# Tuning a nanobody against trehalose 6-phosphate phosphatase

The target is a trehalose 6-phosphate phosphatase from Hyphomicrobiales: MRGVQKPPTLDLPAGQWALFLDIDGTLLEHASHPDAVFVSEELRGLLGNIEQRLGGALAFITGRSVSVADRLFHPLKLRVAGLYGLEHRLTPDGPVEVADAPADVAALADAIEAELGRNQVYIERKGPILAIHTRAAPHLLARATHLVEQALAQLPDGYRVILGNAGVELMPLEAAKGAAVRRFMTIPPFAGRRPVFLGDDAPDENGFEAINEAGGISIRIRPRGPTAAEYVLNDVSSAIGWLKANFETSPVP

The binder starts as this nanobody: QVQLVESGGGLVQPGGSLRLSCAASGITISINTVGWYRQAPGKQRELVARSSRDGTLNYADSVKGRFTISRDNDKSTVYLQMNSLKPEDTAVYYCNILFLDERYSELHSSWGQGTQVTVSS

The predicted pose of the binder on its target:
């Protein structure tokens, strides 16, 4: 039964695995504002060690932009799919490839901000993606959701809305974590490996489905309701512990 | 897959009436937000009427009192009754459904192909 059991200890050599990681709610606890998170030296060190043990088959799959992910984890630079895959950096030293943006949602963002009040919620503008963060003002989630629904109906085909616990996002259909995972799996060093994906929220469900189709290991952090993920872990601390046990330190056969 | 097919458009004189229908397949309309939008040549698509999933009705100011949205859940059909039609109501009318994919907590939008309404002497 999916979503009710803890993930196994991985016994295969590191070179057989590809690892994909969400950031917020998976590696870092959620904060009241997305800029109020910290990345410890311990976490940076862990991810660097894992990347080396995997021969580079480690990538972030995140709703954050590539530049924000780089800033958070500086000086560590990993392969990353940012903005749910609208931005890709396929090698650590490579360029950031950006998908064509179908529409500028700035006017919709301005209208929503005016309706909600400038200082009531954080409205994040990520190119064609609009995110409303309500963790600091949970009573506004229903209103924010309604406004984003109205905005969706004003856009051409090819957009969707992600309904989160503490926020809501409007984005192009091309912004999909599953597609980002599949893209990495077509190139070295990921190709031919068994994928693993850890994520914590509604945007990650698309990624879990891609992992399951590939015969990989999907892990939902702090589950709330049904999930496509095969396994669950209770919290960020458990996710970090599992990563240490399986990728930083290998058991001796 | 969701499919929406509009019908009932046509040519009508000012003051006349039309009833638009939108037949939905592949979706349960009773739990979703449904609406009618219109687009005149050279203009942006605009809301005409919306029936939200919670039962709330919204109308554009230009059509209040003249247009009525309704739905027949058993027939999976959304209607727009248009009375007292004016030349400025001339447009292509589109049916829209906003539906929740609960598996992924995603809200999606689906549109019909549109039906032409022309109001002229």
């Amino acid at each position: 039964m999916r979503g009710v059991q803890k993930p196994p200890t991985l016994d295969l050599p590191a070179g057989q695995w590809a690892l994909f990681l969400d950031i917020d709610g998976t590696l870092l606890e959620h904060a009241s504002h997305p800029d109020a998170v910290f990345v410890s030296e311990e976490l940076r060190g862990l991810l660097g060690n894992i990347e080396q043990r995997l021969g580079g088959a480690l990538a972030f799959i995140t709703g954050r932009s590539v530049s924000v992910a780089d800033r958070l984890f500086h000086p560590l630079k990993l392969r990353v799919a940012g903005l749910y895959g609208l931005e890709h950096r396929l090698t650590p030293d490579g360029p950031v490839e950006v998908a064509d943006a179908p529409a500028d949602v700035a006017a919709l963002a301005d209208a929503i901000e005016a309706e909600l009040g400038r200082n009531q919620v954080y409205i994040e503008r990520k190119g064609p993606i609009l995110a409303i963060h309500t963790r600091a003002a949970p009573h506004l989630l229903a209103r924010a959701t309604h406004l984003v629904e109205q905005a969706l109906a004003q856009l051409p085909d090819g957009y969707r809305v992600i309904l989160g616990n503490a926020g809501v996002e409007l984005m192009p259909l091309e912004a999909a974590k599953g597609a980002a995972v599949r893209r990495f799996m077509t190139i070295p060093p990921f190709a031919g490996r068994r994928p693993v994906f850890l994520g914590d929220d509604a945007p990650d469900e698309n990624g879990f489905e891609a992992i399951n189709e590939a015969g990989g290991i999907s892990i939902r952090i702090r589950p709330r309701g049904p999930t496509a993920a095969e396994y669950v872990l209770n919290d960020v601390s458990s996710a970090i512990g599992w990563l240490k046990a399986n990728f930083e330190t290998s058991p001796v056969p | 897959q969701v499919q929406l097919v509009e019908s009932g458009g046509g040519l009508v004189q000012p003051g006349g009436s039309l009833r638009l229908s939108c037949a939905a397949s592949g979706i349960t309309i009773s739990i979703n937000t449904v609406g009618w939008y219109r687009q005149a040549p050279g203009k942006q698509r605009e809301l005409v009427a919306r029936s939200s999933r919670d039962g709330t009705l919204n109308y554009a100011d230009s059509v209040k009192g003249r247009f009525t949205i309704s739905r027949d859940n058993d027939k999976s059909t959304v209607y727009l009754q248009m009375n007292s039609l004016k030349p400025e109501d001339t447009a292509v009318y589109y049916c829209n459904i906003l539906f929740l994919d609960e598996r992924y907590s995603e809200l999606h939008s689906s549109w019909g192909q549109g039906t032409q309404v022309t109001v002229s002497s």

Numbering runs sequentially along each chain, without an antibody scheme. All structures and binding effects here are computed, and none has been tested experimentally.

The site combines a target helix carrying Glu149, Gln150, Leu152 and Ala153, a strand from Arg160 to Leu163, and an acidic patch around Glu209. The nanobody's CDR3 loop pairs with the strand and reaches the patch, while CDR2 and the framework meet the helix. Each trial mutates the best design so far, initially the starting sequence, and is compared with it.

## Ser105Gly + Ser109Val

In CDR3, Ser105 shares a backbone hydrogen bond with target Leu163, and Ser109 rests against target Leu152. What happens with glycine and valine here?

The variant is predicted to bind worse and is dropped. It has no reliable pose, but glycine may loosen the strand pairing, or valine may crowd Leu152.

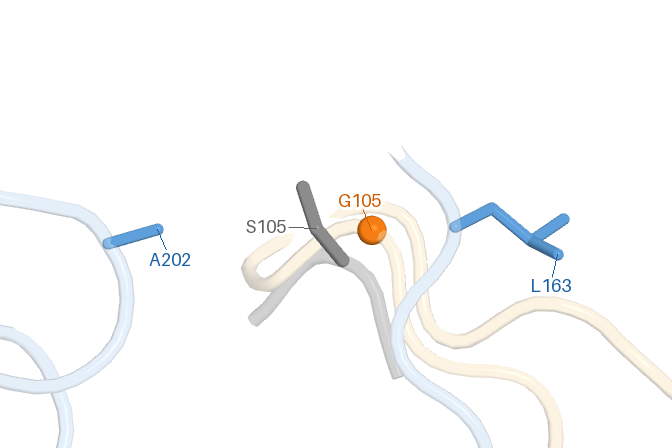
Ser105Gly beside target Leu163 and Ala202, with the old side chain gray, the new one orange and target residues blue. The close-ups each come from a single predicted structure, whose polar contacts are dashed; a bond that most other predictions lack is treated as absent in the text.

## Leu107Ile + Ser109Gly

Binder Leu107 touches target Glu149 and Val161 and hydrogen-bonds to the Val161 backbone. How does isoleucine fare, with Ser109 losing its side chain?

Predicted affinity increases, and both mutations are kept. Ile107 retains those contacts and adds target Leu163, while Gly109 only grazes Leu152. Isoleucine's branched shape suits strands and may steady the pairing.

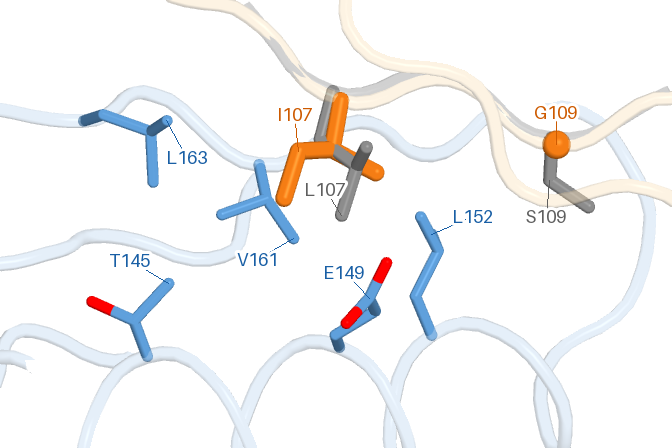
Leu107Ile + Ser109Gly near target Glu149, Leu152, Val161 and Leu163.

## Glu106Tyr + Ile107Phe

Binder Glu106 forms a salt bridge with target Arg160, next to Ile107 on the paired strand. What do two aromatic rings do here?

The calculation strongly disfavors them, and neither is kept. No dependable pose emerges. Tyrosine cannot supply the negative charge, and phenylalanine may be too bulky between helix and strand.

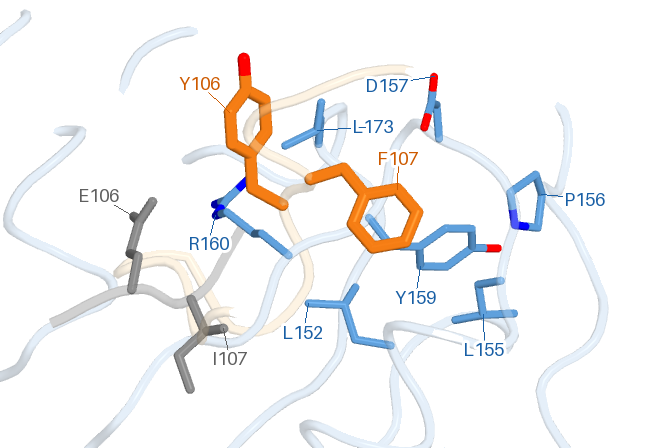
Glu106Tyr + Ile107Phe laid onto the earlier pose, near target Leu152, Tyr159 and Arg160.

## Ser105Phe + Ile107Leu

Ser105 holds target Leu163 through its backbone, and Ile107 packs against it. What if one becomes phenylalanine and the other returns to leucine?

Predicted affinity decreases, so the pair is discarded. Phe105 keeps the backbone bond and gains target Ala202, and Leu107 touches the same residues as isoleucine. These contacts do not explain the decline.

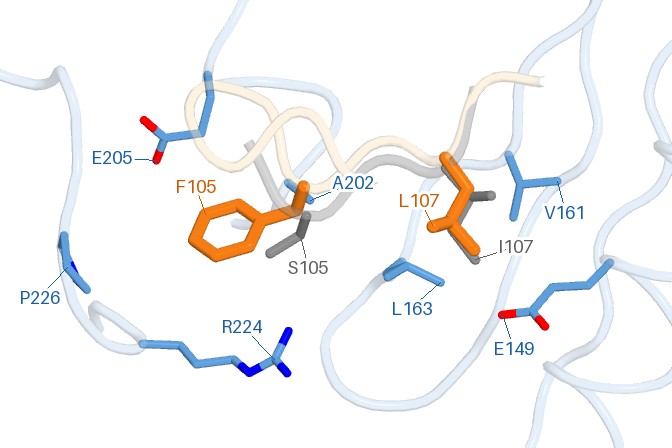
Ser105Phe + Ile107Leu near target Val161, Leu163 and Ala202.

## Arg53Lys + Ile107Leu

Arg53 in CDR2 makes a salt bridge with target Glu149, which Ile107 also touches. Are lysine and leucine close enough substitutes?

This variant is predicted to bind far worse and is set aside, with no trustworthy pose. Leu107 cost less in the previous trial, which casts suspicion on lysine: it keeps the charge but lacks arginine's reach and forked hydrogen-bonding group.

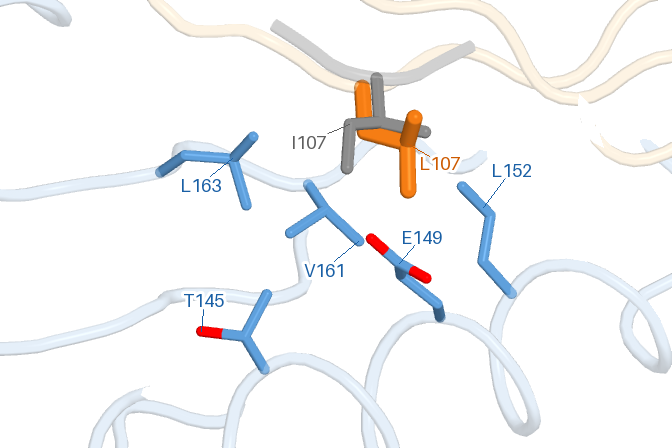
Ile107Leu near target Glu149, Leu152, Val161 and Leu163.

## Leu98Met + Ile107Glu

Leu98 in CDR3 lies against target Glu149, Leu152 and Ala153, and Ile107 bridges helix and strand. How are methionine and glutamate received?

Predicted affinity falls sharply, and both are dropped. The pose is uncertain, but Glu107 would put a negative charge beside target Glu149 and among hydrophobic side chains, a plausible penalty.

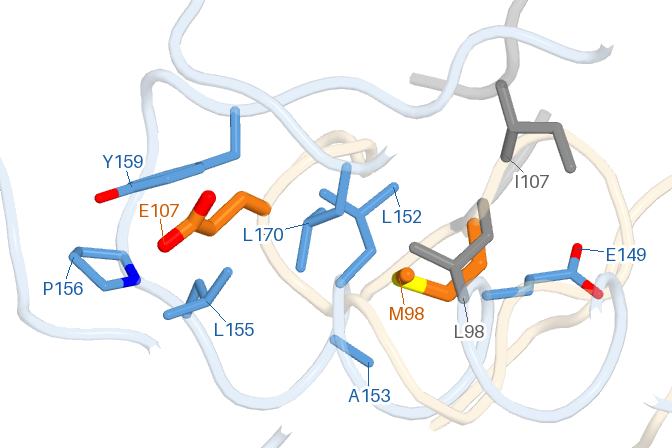
Leu98Met + Ile107Glu laid onto the earlier pose, near target Glu149, Leu152 and Ala153.

## Tyr104Lys + Gly109Ser

Tyr104 in CDR3 hydrogen-bonds to target Glu209, and Gly109 scarcely reaches target Leu152. What comes of adding lysine and restoring serine?

The calculation favors the pair, which is carried forward. Lys104 forms a salt bridge with Glu209, and Ser109 again packs against Leu152. Matching the acidic patch and restoring that contact may both help.

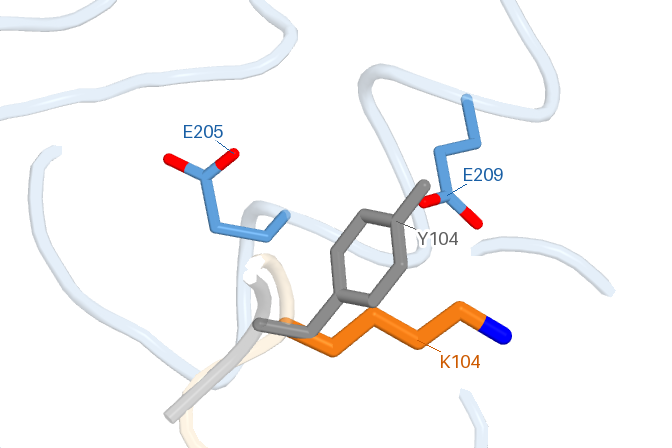
Tyr104Lys near target Glu205 and Glu209.

## Arg50Thr + Ile107Trp

Arg50 in CDR2 leans on target Gln150, while Ile107 touches target Glu149 and Leu163. What follows from shrinking one and enlarging the other?

The variant is strongly disfavored by the calculation and is not kept. It lacks a credible pose. Threonine may fall short of Gln150, and tryptophan may disrupt the strand pairing.

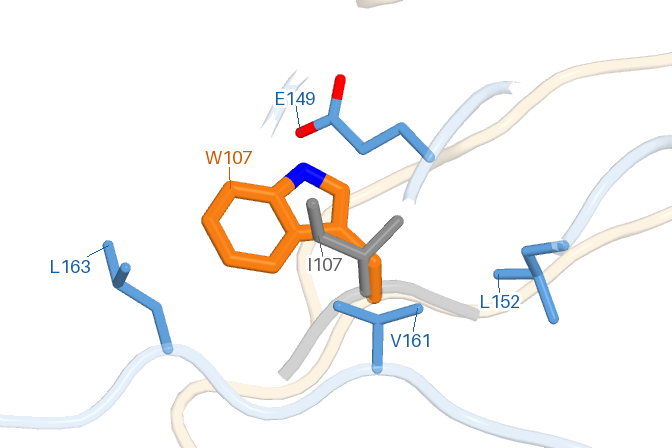
Ile107Trp near target Glu149, Leu152, Val161 and Leu163.

## Arg103Phe + His108Asp

In CDR3, Arg103 now makes a salt bridge with target Glu209, and His108 rests on target Arg160. How do phenylalanine and aspartate compare?

They are predicted to bind much worse and are discarded. No clear pose is found. Aspartate might seem suited to Arg160, but the pair removes both a salt bridge and a ring that packed against the target.

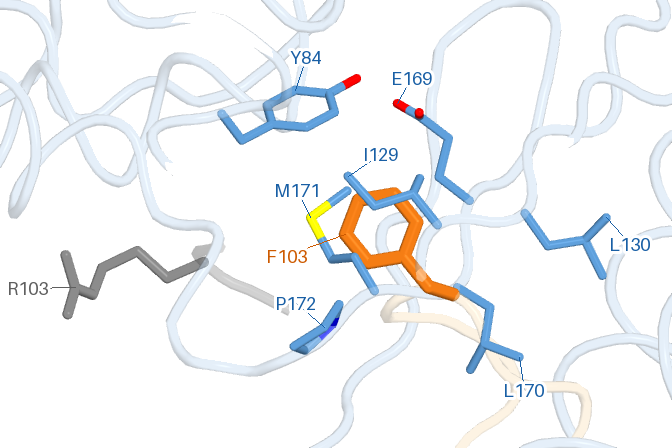
Arg103Phe laid onto the earlier pose, near target Glu169, Leu170 and Met171.

## Asn96Asp + Arg103Lys

Asn96 in CDR3 just brushes target Ala153, and Arg103 pairs with target Glu209. Do two conservative mutations matter?

Predicted affinity decreases steeply, so neither stays. With the pose unresolved, the cause is open: lysine may pair less well with Glu209, or Asp96 may bring a poorly accommodated charge.

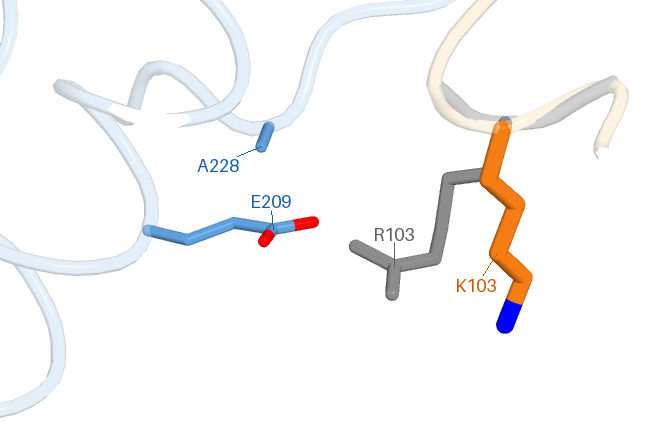
Arg103Lys near target Glu209 and Ala228.

## Ser105Tyr + His108Tyr

Ser105 offers target Leu163 only a backbone bond, and His108 packs against target Arg160. What changes with tyrosine at both?

The variant is predicted to bind better and becomes the best design so far. Tyr105 keeps the bond, packs on target Leu163, Ala202 and Glu205, and hydrogen-bonds to the Pro226 backbone. Tyr108 adds target Leu173. The broader coverage probably helps, though the two contributions cannot be separated.

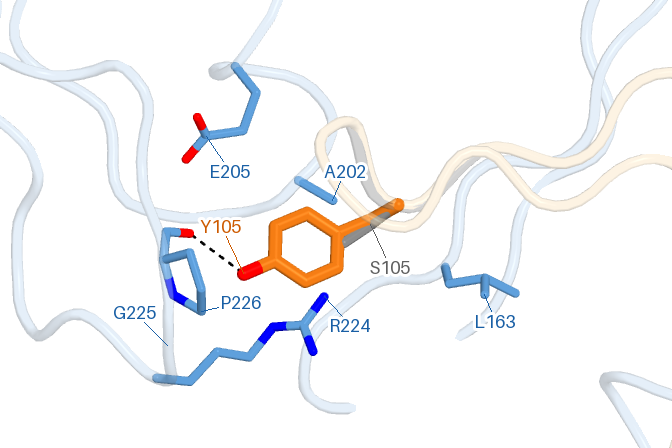
Ser105Tyr near target Leu163, Ala202, Glu205 and Pro226.

## Phe99Trp + Tyr105Arg

Phe99 in CDR3 has no lasting target contact, whereas Tyr105 spans target Leu163 to Pro226. What do tryptophan and arginine bring?

Predicted affinity is essentially unchanged, and the previous design stays. Trp99 also makes no steady contact. Arg105 loses Glu205 and Pro226 but still packs on Leu163 and Ala202, and adds a hydrogen bond to the Leu163 backbone. The exchanges may roughly cancel.

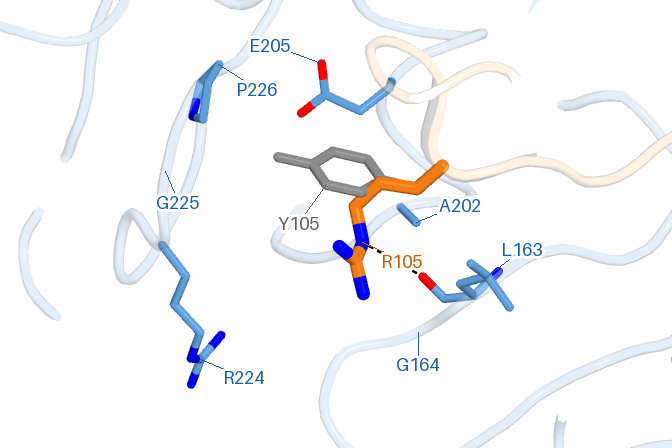
Tyr105Arg near target Leu163, Ala202, Glu205 and Pro226.

## Arg53Ile + Tyr108Trp

Arg53 pairs with target Glu149, and Tyr108 covers target Arg160 and Leu173. How do isoleucine and tryptophan perform?

The calculation heavily disfavors them, and they are dropped. Ile53 makes no steady contact, Trp108 loses Leu173, and binder Ile107 stops packing on Val161. The missing salt bridge is a likely contributor, since both trials replacing Arg53 fare poorly.

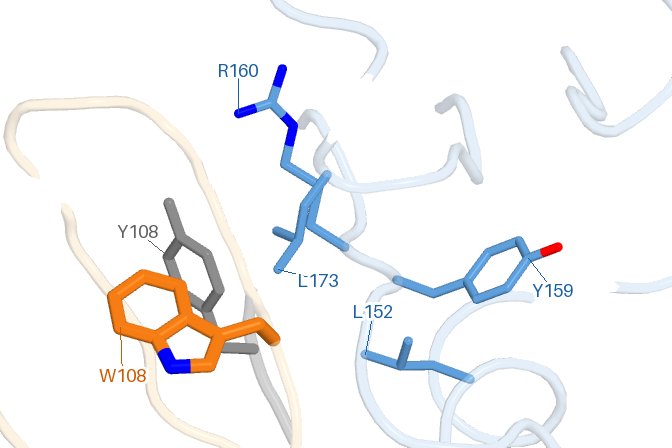
Tyr108Trp near target Arg160 and Leu173.

## Asn96Leu + Leu98Gln

Asn96 sits at the edge of target Ala153, and Leu98 packs on target Glu149, Leu152 and Ala153. What if the polar and hydrophobic roles swap?

Predicted affinity rises, and both mutations are retained. Leu96 still only skims Ala153. Gln98 gives up Leu152 and Ala153 but packs on Glu149 and hydrogen-bonds to its backbone, which may outweigh the lost packing.

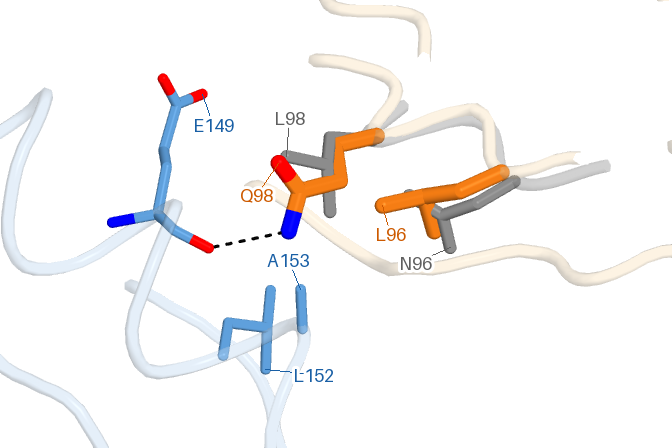
Asn96Leu + Leu98Gln near target Glu149, Leu152 and Ala153.

## Thr33Arg + Ser52Leu

Thr33 in CDR1 hardly meets target Glu149, and Ser52 in CDR2 hydrogen-bonds to target His146. What is the effect of arginine and leucine?

The variant is predicted to bind worse and is not adopted. Arg33 gains a salt bridge with Glu149 and hydrogen bonds to His146, but Leu52 loses serine's bond. Binder Tyr37, Gln98 and Ile107 each lose a packing contact, while Leu96 and Trp111 gain contacts. This rearrangement may cost more than it returns.

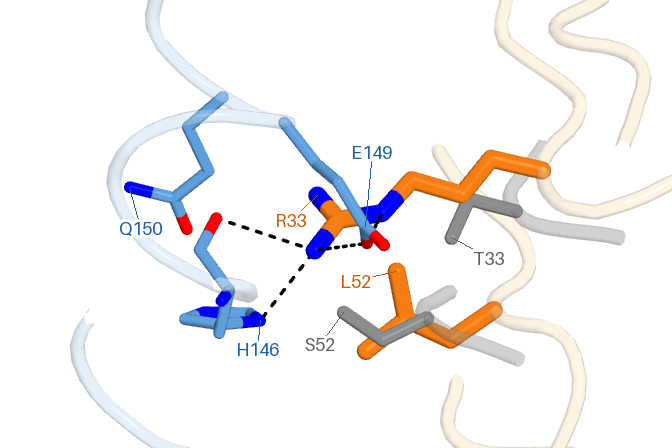
Thr33Arg + Ser52Leu near target His146, Glu149 and Gln150.

## The resulting design

The best design overall carries Asn96Leu + Leu98Gln + Tyr104Lys + Ser105Tyr + Leu107Ile + His108Tyr. It is predicted to bind far better than the start, with a confidently modeled interface.

Its sequence is: QVQLVESGGGLVQPGGSLRLSCAASGITISINTVGWYRQAPGKQRELVARSSRDGTLNYADSVKGRFTISRDNDKSTVYLQMNSLKPEDTAVYYCLIQFLDERKYEIYSSWGQGTQVTVSS

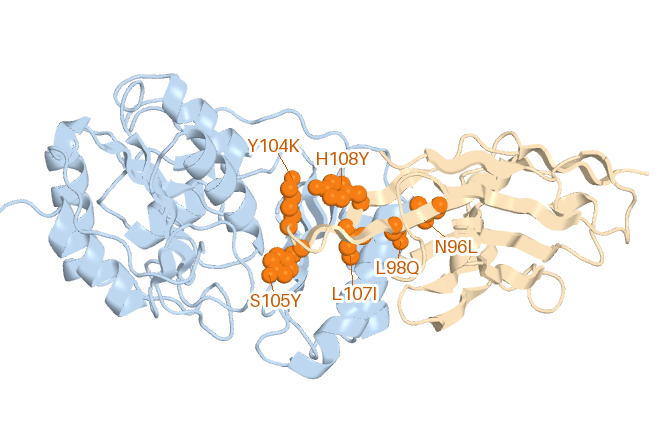
The final complex, with the target pale blue, the binder pale orange and side chains that differ from the start as orange spheres.

## What this target wants

Because mutations came in pairs, individual preferences are inferences. The predictions favor a CDR3 whose positions 105 and 107 pair with the backbone of target Leu163 and Val161. Isoleucine suits 107, while variants with aromatic or acidic residues there fare poorly. Position 105 accepts a large side chain with a polar tip, tyrosine or arginine, and tyrosine suits 108.

Around this core, the predictions favor complementary charges: binder Arg53 against target Glu149, Glu106 against Arg160, and Lys104 against Glu209. Binder Ser52 and Gln98 hydrogen-bond to the helix, against which Tyr37, Arg50, Ser109 and Trp111 pack.

The calculations argue against replacing binder Arg53 or Arg103, even with lysine, and against assuming that an extra contact improves predicted binding when it disturbs its neighbors.